# Side-chain changes in an antibody Fv designed against ribosomal protein bL25

The target is large ribosomal subunit protein bL25 from Cyanobacteriota, possibly a single domain of it: MALTVETKKRPEGSKPKALRRAGFIPANLYGHNGRESISLVVDAKVVERLLKAAAVKKTEIELNIPELEWTGKTILQEVQIHPAKGTPYHISFLATAKG

The starting antibody Fv is: VH: EVQLVQSGAEVKKPGESLKISCKGSGYSFTYDVIGWVRQMPGKGLEWMGIIIFGWLDTRYSPSFQGQVTISADKSITTAYLQWSSLKASDTAMYYCARWDIYSDDDVYYWGQGTLVTVSS VL: DIVMTQTPLSSPVTLGQPASISCRSSQSVVELDGDNDLSWLQQRPGQPPRLLIYKASTRLSGVPDRFSGSGAGTDFTLKISRVEAEDVGVYYCMQRRSWTVTFGGGTKVEIK

Here is the predicted structure of the unmutated complex.
Amino acid sequence: MALTVETKKRPEGSKPKALRRAGFIPANLYGHNGRESISLVVDAKVVERLLKAAAVKKTEIELNIPELEWTGKTILQEVQIHPAKGTPYHISFLATAKG
Amino acid sequence: EVQLVQSGAEVKKPGESLKISCKGSGYSFTYDVIGWVRQMPGKGLEWMGIIIFGWLDTRYSPSFQGQVTISADKSITTAYLQWSSLKASDTAMYYCARWDIYSDDDVYYWGQGTLVTVSS
Amino acid sequence: DIVMTQTPLSSPVTLGQPASISCRSSQSVVELDGDNDLSWLQQRPGQPPRLLIYKASTRLSGVPDRFSGSGAGTDFTLKISRVEAEDVGVYYCMQRRSWTVTFGGGTKVEIK
Repeated sequence: MALTVETKKRPEGSKPKALRRAGFIPANLYGHNGRESISLVVDAKVVERLLKAAAVKKTEIELNIPELEWTGKTILQEVQIHPAKGTPYHISFLATAKG
Repeated sequence: EVQLVQSGAEVKKPGESLKISCKGSGYSFTYDVIGWVRQMPGKGLEWMGIIIFGWLDTRYSPSFQGQVTISADKSITTAYLQWSSLKASDTAMYYCARWDIYSDDDVYYWGQGTLVTVSS
Repeated sequence: DIVMTQTPLSSPVTLGQPASISCRSSQSVVELDGDNDLSWLQQRPGQPPRLLIYKASTRLSGVPDRFSGSGAGTDFTLKISRVEAEDVGVYYCMQRRSWTVTFGGGTKVEIK
């Protein structure tokens, strides 16, 4: 069973701390089109479940960005963890060649 | 100036439904966040949940999950708090409060409150 | 879940004398940017709450300088240097982590 993660585009000008206060973890997607990076947000509960189910740099994740009509295969490339709280504050997805 | 205007006081009987409102004005951000806070008579403040207008996403405090419904109509920048069947224990003052995703400041704008009285 | 504990529950003070309110969090409220993400609210009788201080010590514009906040990590203090009649009300500490909000139990300040 493949893991599927639904994401949203990050609103332009939004602040990372304020997004986390609204229940979203800032994220990005790269590797899908050259050097381009897409700024995203992911529901914090979804991130929590994802980190329990997936291995960084290993588990294949089907990433869905409905606003861009984009779906592709990715991996979790990096997870940034708050050193004091132990909670994620940013995640990066890397598109695989099939995405 | 940011303003939050809540609907007027309500007097209800147990078992009745109710929907109260919080209308925002004076701001232009697409992805606004409205939170709801309960204050029971003589008691402190309790956070109930939030709605994010741009996505209409809701989050509930565990204590209020399944007890109320938070919703919004983003076309009129109005958030709602709704009960399908009121209980006497729902008697309280209900405040809405606003924050946004474009500021790191911890500045909250508060509505004037809606007093809900549920009497048997 | 983070718990916010306020003391005292009630603070009767003589007009013109200082008041001091303590708030302790069960976990550090320090954010990635180094800020202590702790706020103080005032609720005057019959009114909605209003923000006085955020980031532990930053007064909101229009708040008198007799209000001051201090502290870091888990221990915070709100001081009113000279209590005036308009300062009567209940004071709450508050923290916002992620999308959840936690309030302290409140401290009632009243003139004796």

The site centres on target K8 to F24, a lysine- and arginine-rich stretch containing a short helix. Target strand residues V41, D43 and Y89 and loop residues H82 and K85 lie nearby. Numbering is sequential along each chain. All structures and binding effects here are computed predictions, and none has been measured. Each candidate is compared with its parent, the best design so far.

## 1. Heavy-chain W55→R / light-chain E31→D

The interaction made by the heavy-chain W55→R / light-chain E31→D candidate is predicted to lose much of the parent's strength. In the parent, W55 rests against target K8, P11, F24 and V41, while E31 touches target K17 and forms a salt bridge with K85. The candidate cannot be placed reliably, so its contacts are unknown. Arginine may suit a largely nonpolar patch beside a lysine poorly, and aspartate has less reach than glutamate, but the effects cannot be separated.

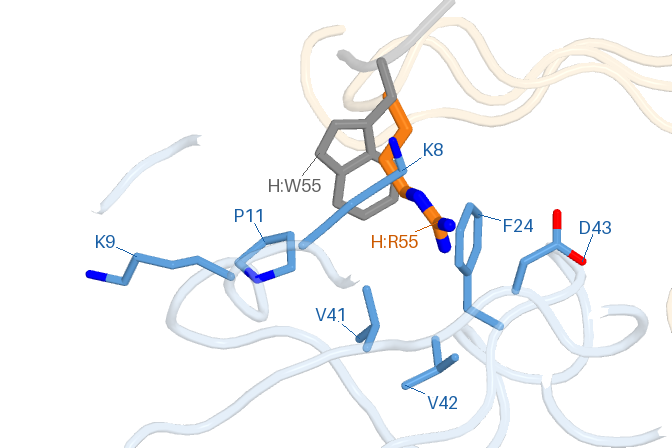
Heavy-chain W55→R, laid onto the parent's pose by target K8, P11, F24 and V41, with the old side chain gray, the new orange and the target blue. These views use one predicted model apiece and draw its polar contacts as dashes; some don't hold up in repeat predictions, and the text doesn't count them.

## 2. Light-chain R96→V / R97→L

With light-chain R96→V / R97→L, binding is expected to increase. The parent holds R96 against target R21 and R97 against target K85, pairing like charges. Afterwards, V96 makes a backbone hydrogen bond to R21, and L97 only grazes R21 and K85. Relief of repulsion probably outweighs the loss of a hydrogen bond from light-chain S98 to target R20, although neither mutation can be credited alone. This candidate becomes the parent.

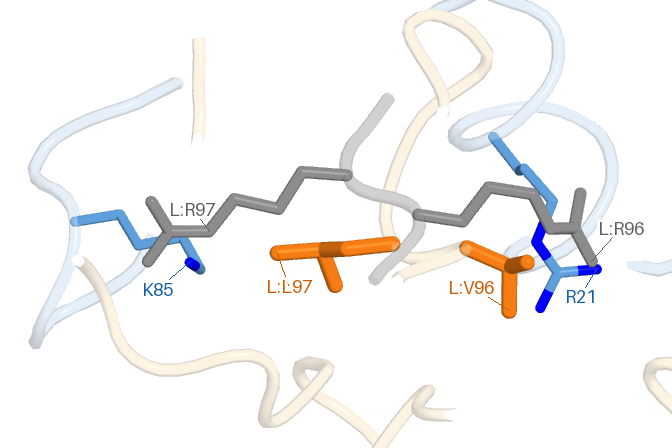
Light-chain R96→V / R97→L beside target R21 and K85.

## 3. Light-chain W99→F

Light-chain W99→F weakens the modelled interaction. Both residues contact target A22 and share a backbone hydrogen bond with target R21, and phenylalanine also reaches G23. Light-chain D33 stops leaning on target K17, but the contacts offer no clear explanation. Tryptophan stays.

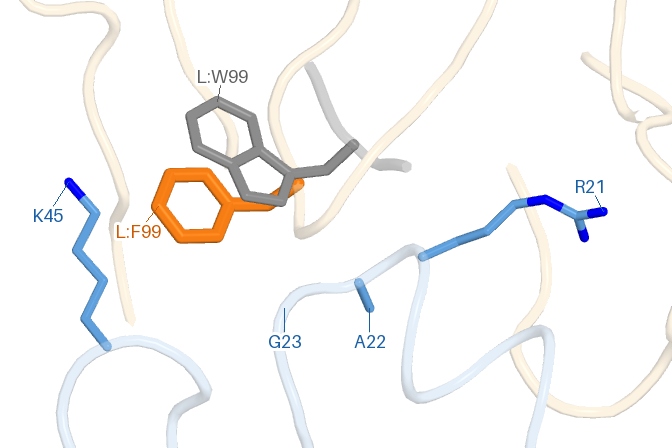
Light-chain W99→F beside target R21, A22 and G23.

## 4. Heavy-chain Y31→N / D57→L

The predicted effect of heavy-chain Y31→N / D57→L is unfavorable. Y31 lies against target P11, which N31 scarcely reaches. L57 replaces a carboxylate near target D43 with nonpolar contact to F24. Elsewhere, light-chain W99 loses its hold on target R21 and A22. Removing the ring from the proline may be costly, but this pair does not isolate the cause, and it is set aside.

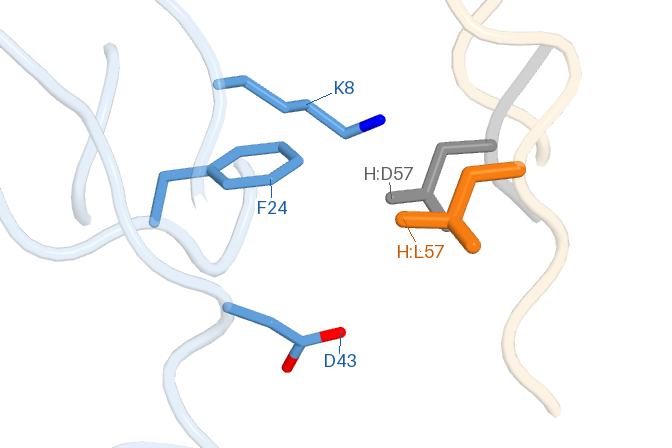
Heavy-chain D57→L beside target K8, F24 and D43.

## 5. Light-chain T100→N

The light-chain T100→N candidate gains predicted binding strength over the parent. Neither residue contacts the target consistently, although light-chain L32 now meets target K85. An indirect effect on loop shape is possible, but the contacts do not establish it. The mutation is carried forward.

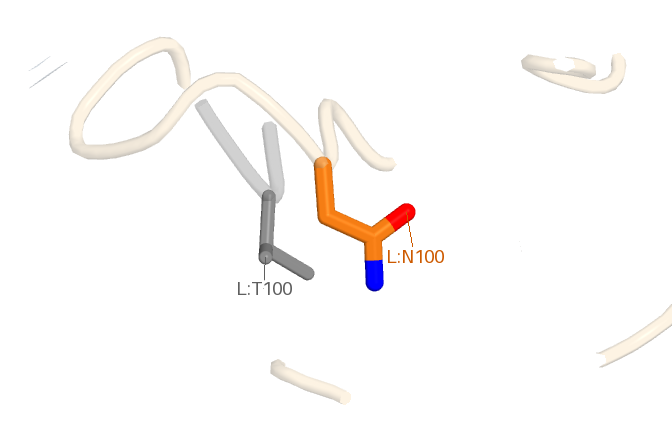
Light-chain T100→N, with no target residue close enough to draw.

## 6. Heavy-chain Y102→F / S103→T

With heavy-chain Y102→F / S103→T, binding is expected to stay about level. Either ring covers target P11, G13 and S14, and either small hydroxyl side chain only brushes target K15 and A18. These conservative changes preserve the contacts, and the parent is retained.

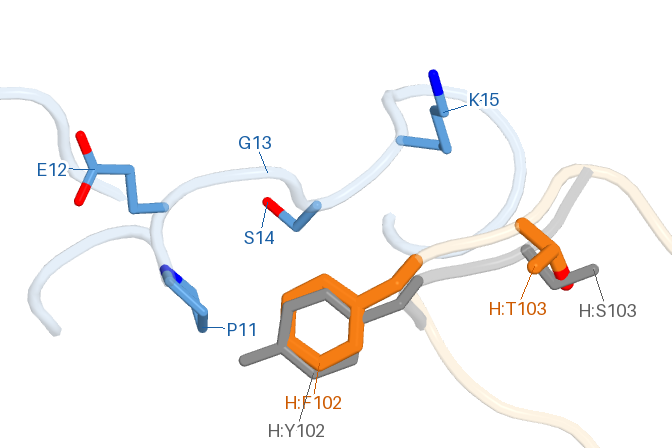
Heavy-chain Y102→F / S103→T along target P11 to K15.

## 7. Heavy-chain I52→W

Heavy-chain I52→W weakens the computed interaction. Isoleucine touches target F24, whereas tryptophan also reaches L19 and A22. However, heavy-chain R59 shifts its hydrogen bond from the backbone of target A22 to G23, heavy-chain Y102 leaves target P11, and light-chain L32 leaves target K85. The bulky ring may gain local contact at the expense of the wider fit. Isoleucine stays.

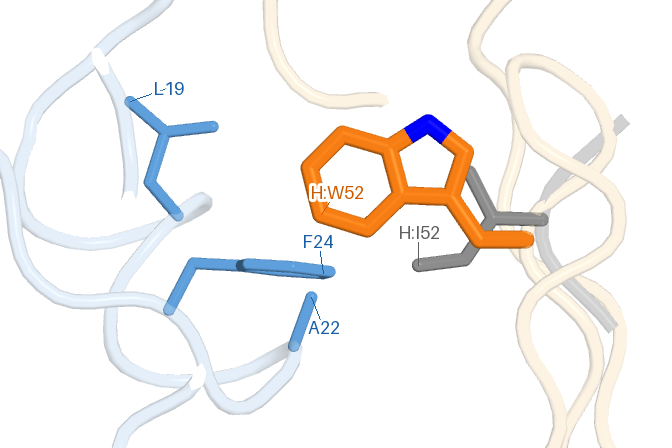
Heavy-chain I52→W beside target L19, A22 and F24.

## 8. Light-chain D33→T

The predicted effect of light-chain D33→T is roughly neutral. Threonine remains against target K17 but gives up the salt bridge, and light-chain L32 loses contact with target K85. The bridge may be dispensable because other acidic residues, such as light-chain D35, also face K17. The parent is unchanged.

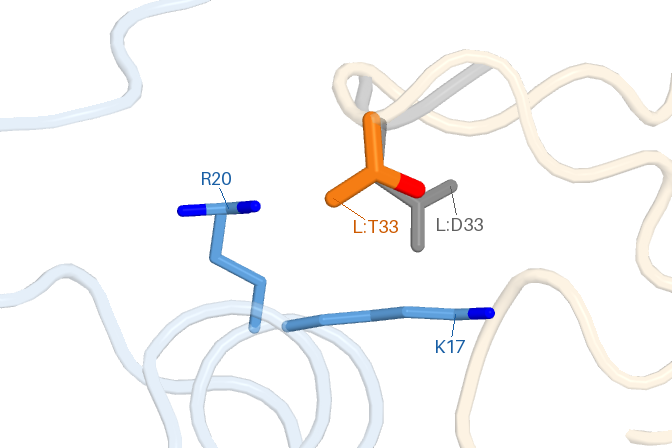
Light-chain D33→T beside target K17 and R20.

## 9. Heavy-chain W55→L / W99→Q

The heavy-chain W55→L / W99→Q candidate loses predicted strength against the parent. L55 still meets target K8, P11, F24 and V41 and adds a backbone hydrogen bond to K8, but lacks tryptophan's hydrogen bond to target E67. Q99 keeps contact with target R21 and hydrogen-bonds to it. Heavy-chain I101 and Y102 lose target L19 and P11, respectively. Broad rings may fill these sites better, though either mutation could be responsible. Both tryptophans remain.

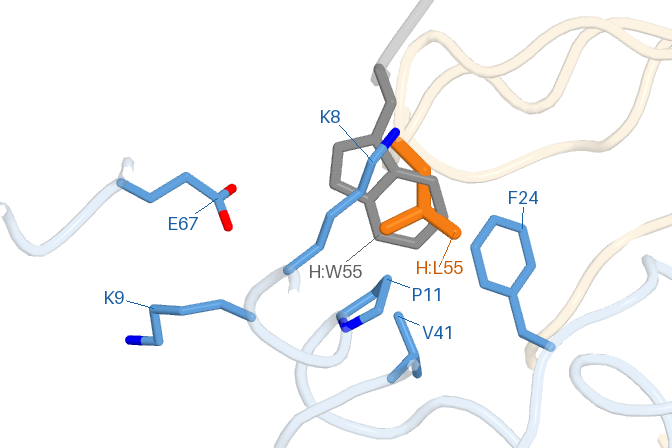
Heavy-chain W55→L beside target K8, P11, F24, V41 and E67.

## 10. Heavy-chain Y102→F

With heavy-chain Y102→F alone, expected binding is about the same as the parent's. Phenylalanine preserves the contacts with target P11, G13 and S14, suggesting that the tyrosine hydroxyl adds little. The mutation is not adopted.

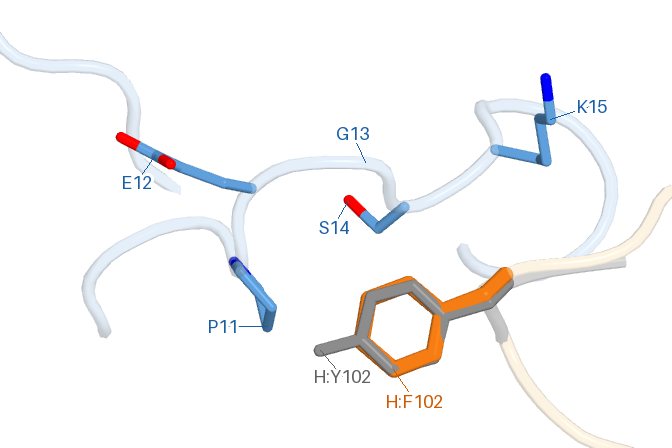
Heavy-chain Y102→F beside target P11, G13 and S14.

## 11. Heavy-chain D57→V

Heavy-chain D57→V strengthens the modelled interaction. Both residues only skim target K8 and F24, but heavy-chain R59 gains a hydrogen bond to the backbone of target G23. A small, uncharged, branched side chain may help position that neighbouring arginine. Leucine was tested here only alongside Y31→N, so a general preference for nonpolar residues remains unproven. This candidate becomes the parent.

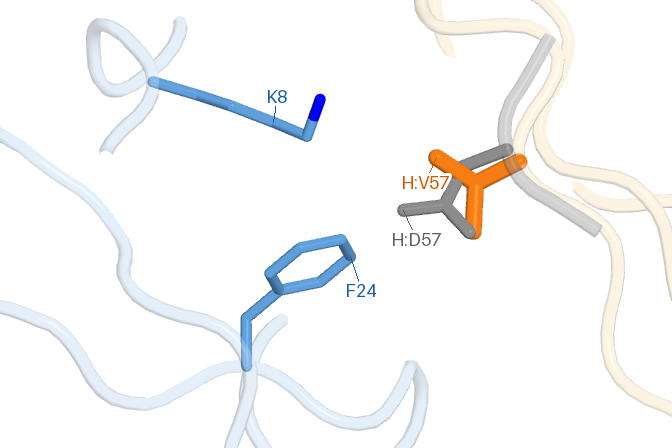
Heavy-chain D57→V beside target K8 and F24.

## 12. Heavy-chain D104→E

The computed effect of heavy-chain D104→E is essentially neutral. Both acids lie against target K15, so the extra methylene preserves the charge without finding a new partner. Aspartate is kept.

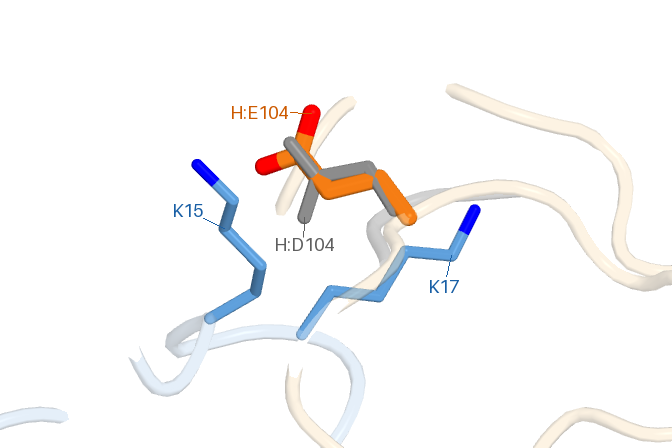
Heavy-chain D104→E beside target K15 and K17.

## 13. Heavy-chain D105→S

The heavy-chain D105→S candidate roughly keeps the parent's predicted strength. Either residue makes only glancing contact with target R21, which may explain why removing the charge matters little. The parent stands.

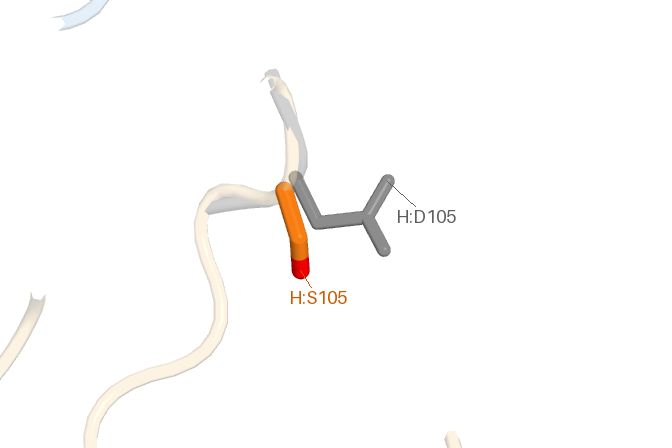
Heavy-chain D105→S, with no target residue near enough to show.

## 14. Light-chain L32→D

With light-chain L32→D, binding is expected to decrease. Leucine nestles among target R20, H82, K85 and Y89, whereas aspartate retains only H82, to which it hydrogen-bonds. Light-chain D33 also loses its packing against target K17. Despite the basic surroundings, this spot appears to favor nonpolar bulk over another negative charge. Leucine stays.

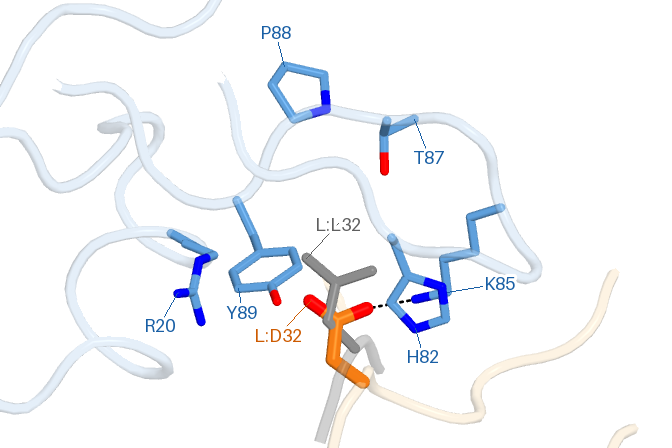
Light-chain L32→D among target R20, H82, K85 and Y89.

## 15. Heavy-chain V57→P

Heavy-chain V57→P weakens the predicted interaction. Valine's faint contact with target K8 and F24 fades, although heavy-chain W55 gains contacts with target K8 and L19, and heavy-chain L56 with F24. These changes do not readily explain the result; proline may instead constrain the loop unfavorably. Valine is retained.

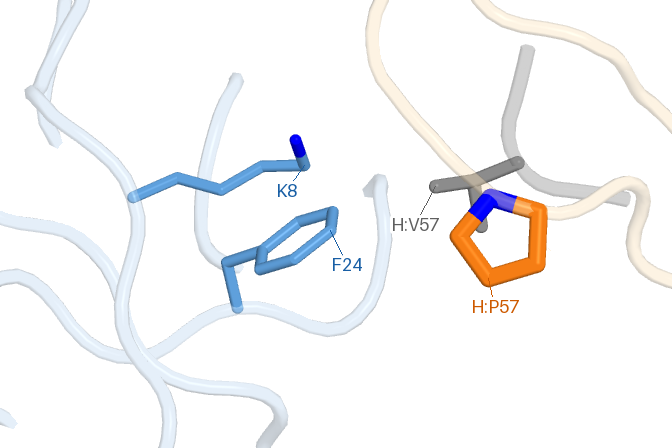
Heavy-chain V57→P beside target K8 and F24.

## The resulting design

The best design overall is candidate 11, carrying heavy-chain D57→V and light-chain R96→V / R97→L / T100→N: VH: EVQLVQSGAEVKKPGESLKISCKGSGYSFTYDVIGWVRQMPGKGLEWMGIIIFGWLVTRYSPSFQGQVTISADKSITTAYLQWSSLKASDTAMYYCARWDIYSDDDVYYWGQGTLVTVSS VL: DIVMTQTPLSSPVTLGQPASISCRSSQSVVELDGDNDLSWLQQRPGQPPRLLIYKASTRLSGVPDRFSGSGAGTDFTLKISRVEAEDVGVYYCMQVLSWNVTFGGGTKVEIK

It is predicted to bind far better than the starting Fv, with moderate confidence in the modelled interface.

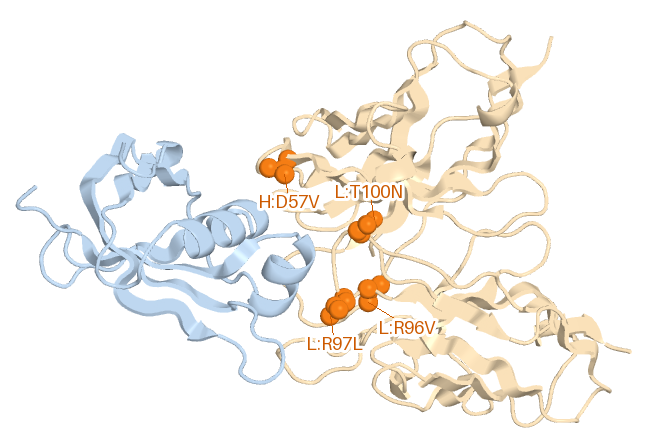
The whole final complex, with the target pale blue, the binder pale orange and side chains that differ from the start as orange spheres.

## What the target wants from a binder

The predictions favor aromatic and aliphatic side chains over target P11, L19, F24 and V41, supplied by heavy-chain Y31, I52, W55, I101 and Y102, with phenylalanine serving about equally at 102. They also favor leucine at light-chain 32, against target H82 and Y89, and tryptophan at position 99 of each chain, beside target R21. The evidence for heavy-chain Y31, W55 and W99 comes only from paired mutations.

In the final model, light-chain E31, D33, D35 and D37 and heavy-chain D106 pair with the basic target residues K17, R20 and R21, although the charge on D33 appears optional. Heavy-chain R59 engages target D43 and the backbone of A22 and G23. At the margins, the predictions prefer heavy-chain V57 and light-chain N100.

They argue against arginines at light-chain 96 and 97 together, facing target R21 and K85. They also disfavor tryptophan at heavy-chain 52, proline at heavy-chain 57, and trading the nonpolar fit of light-chain L32 for an acid.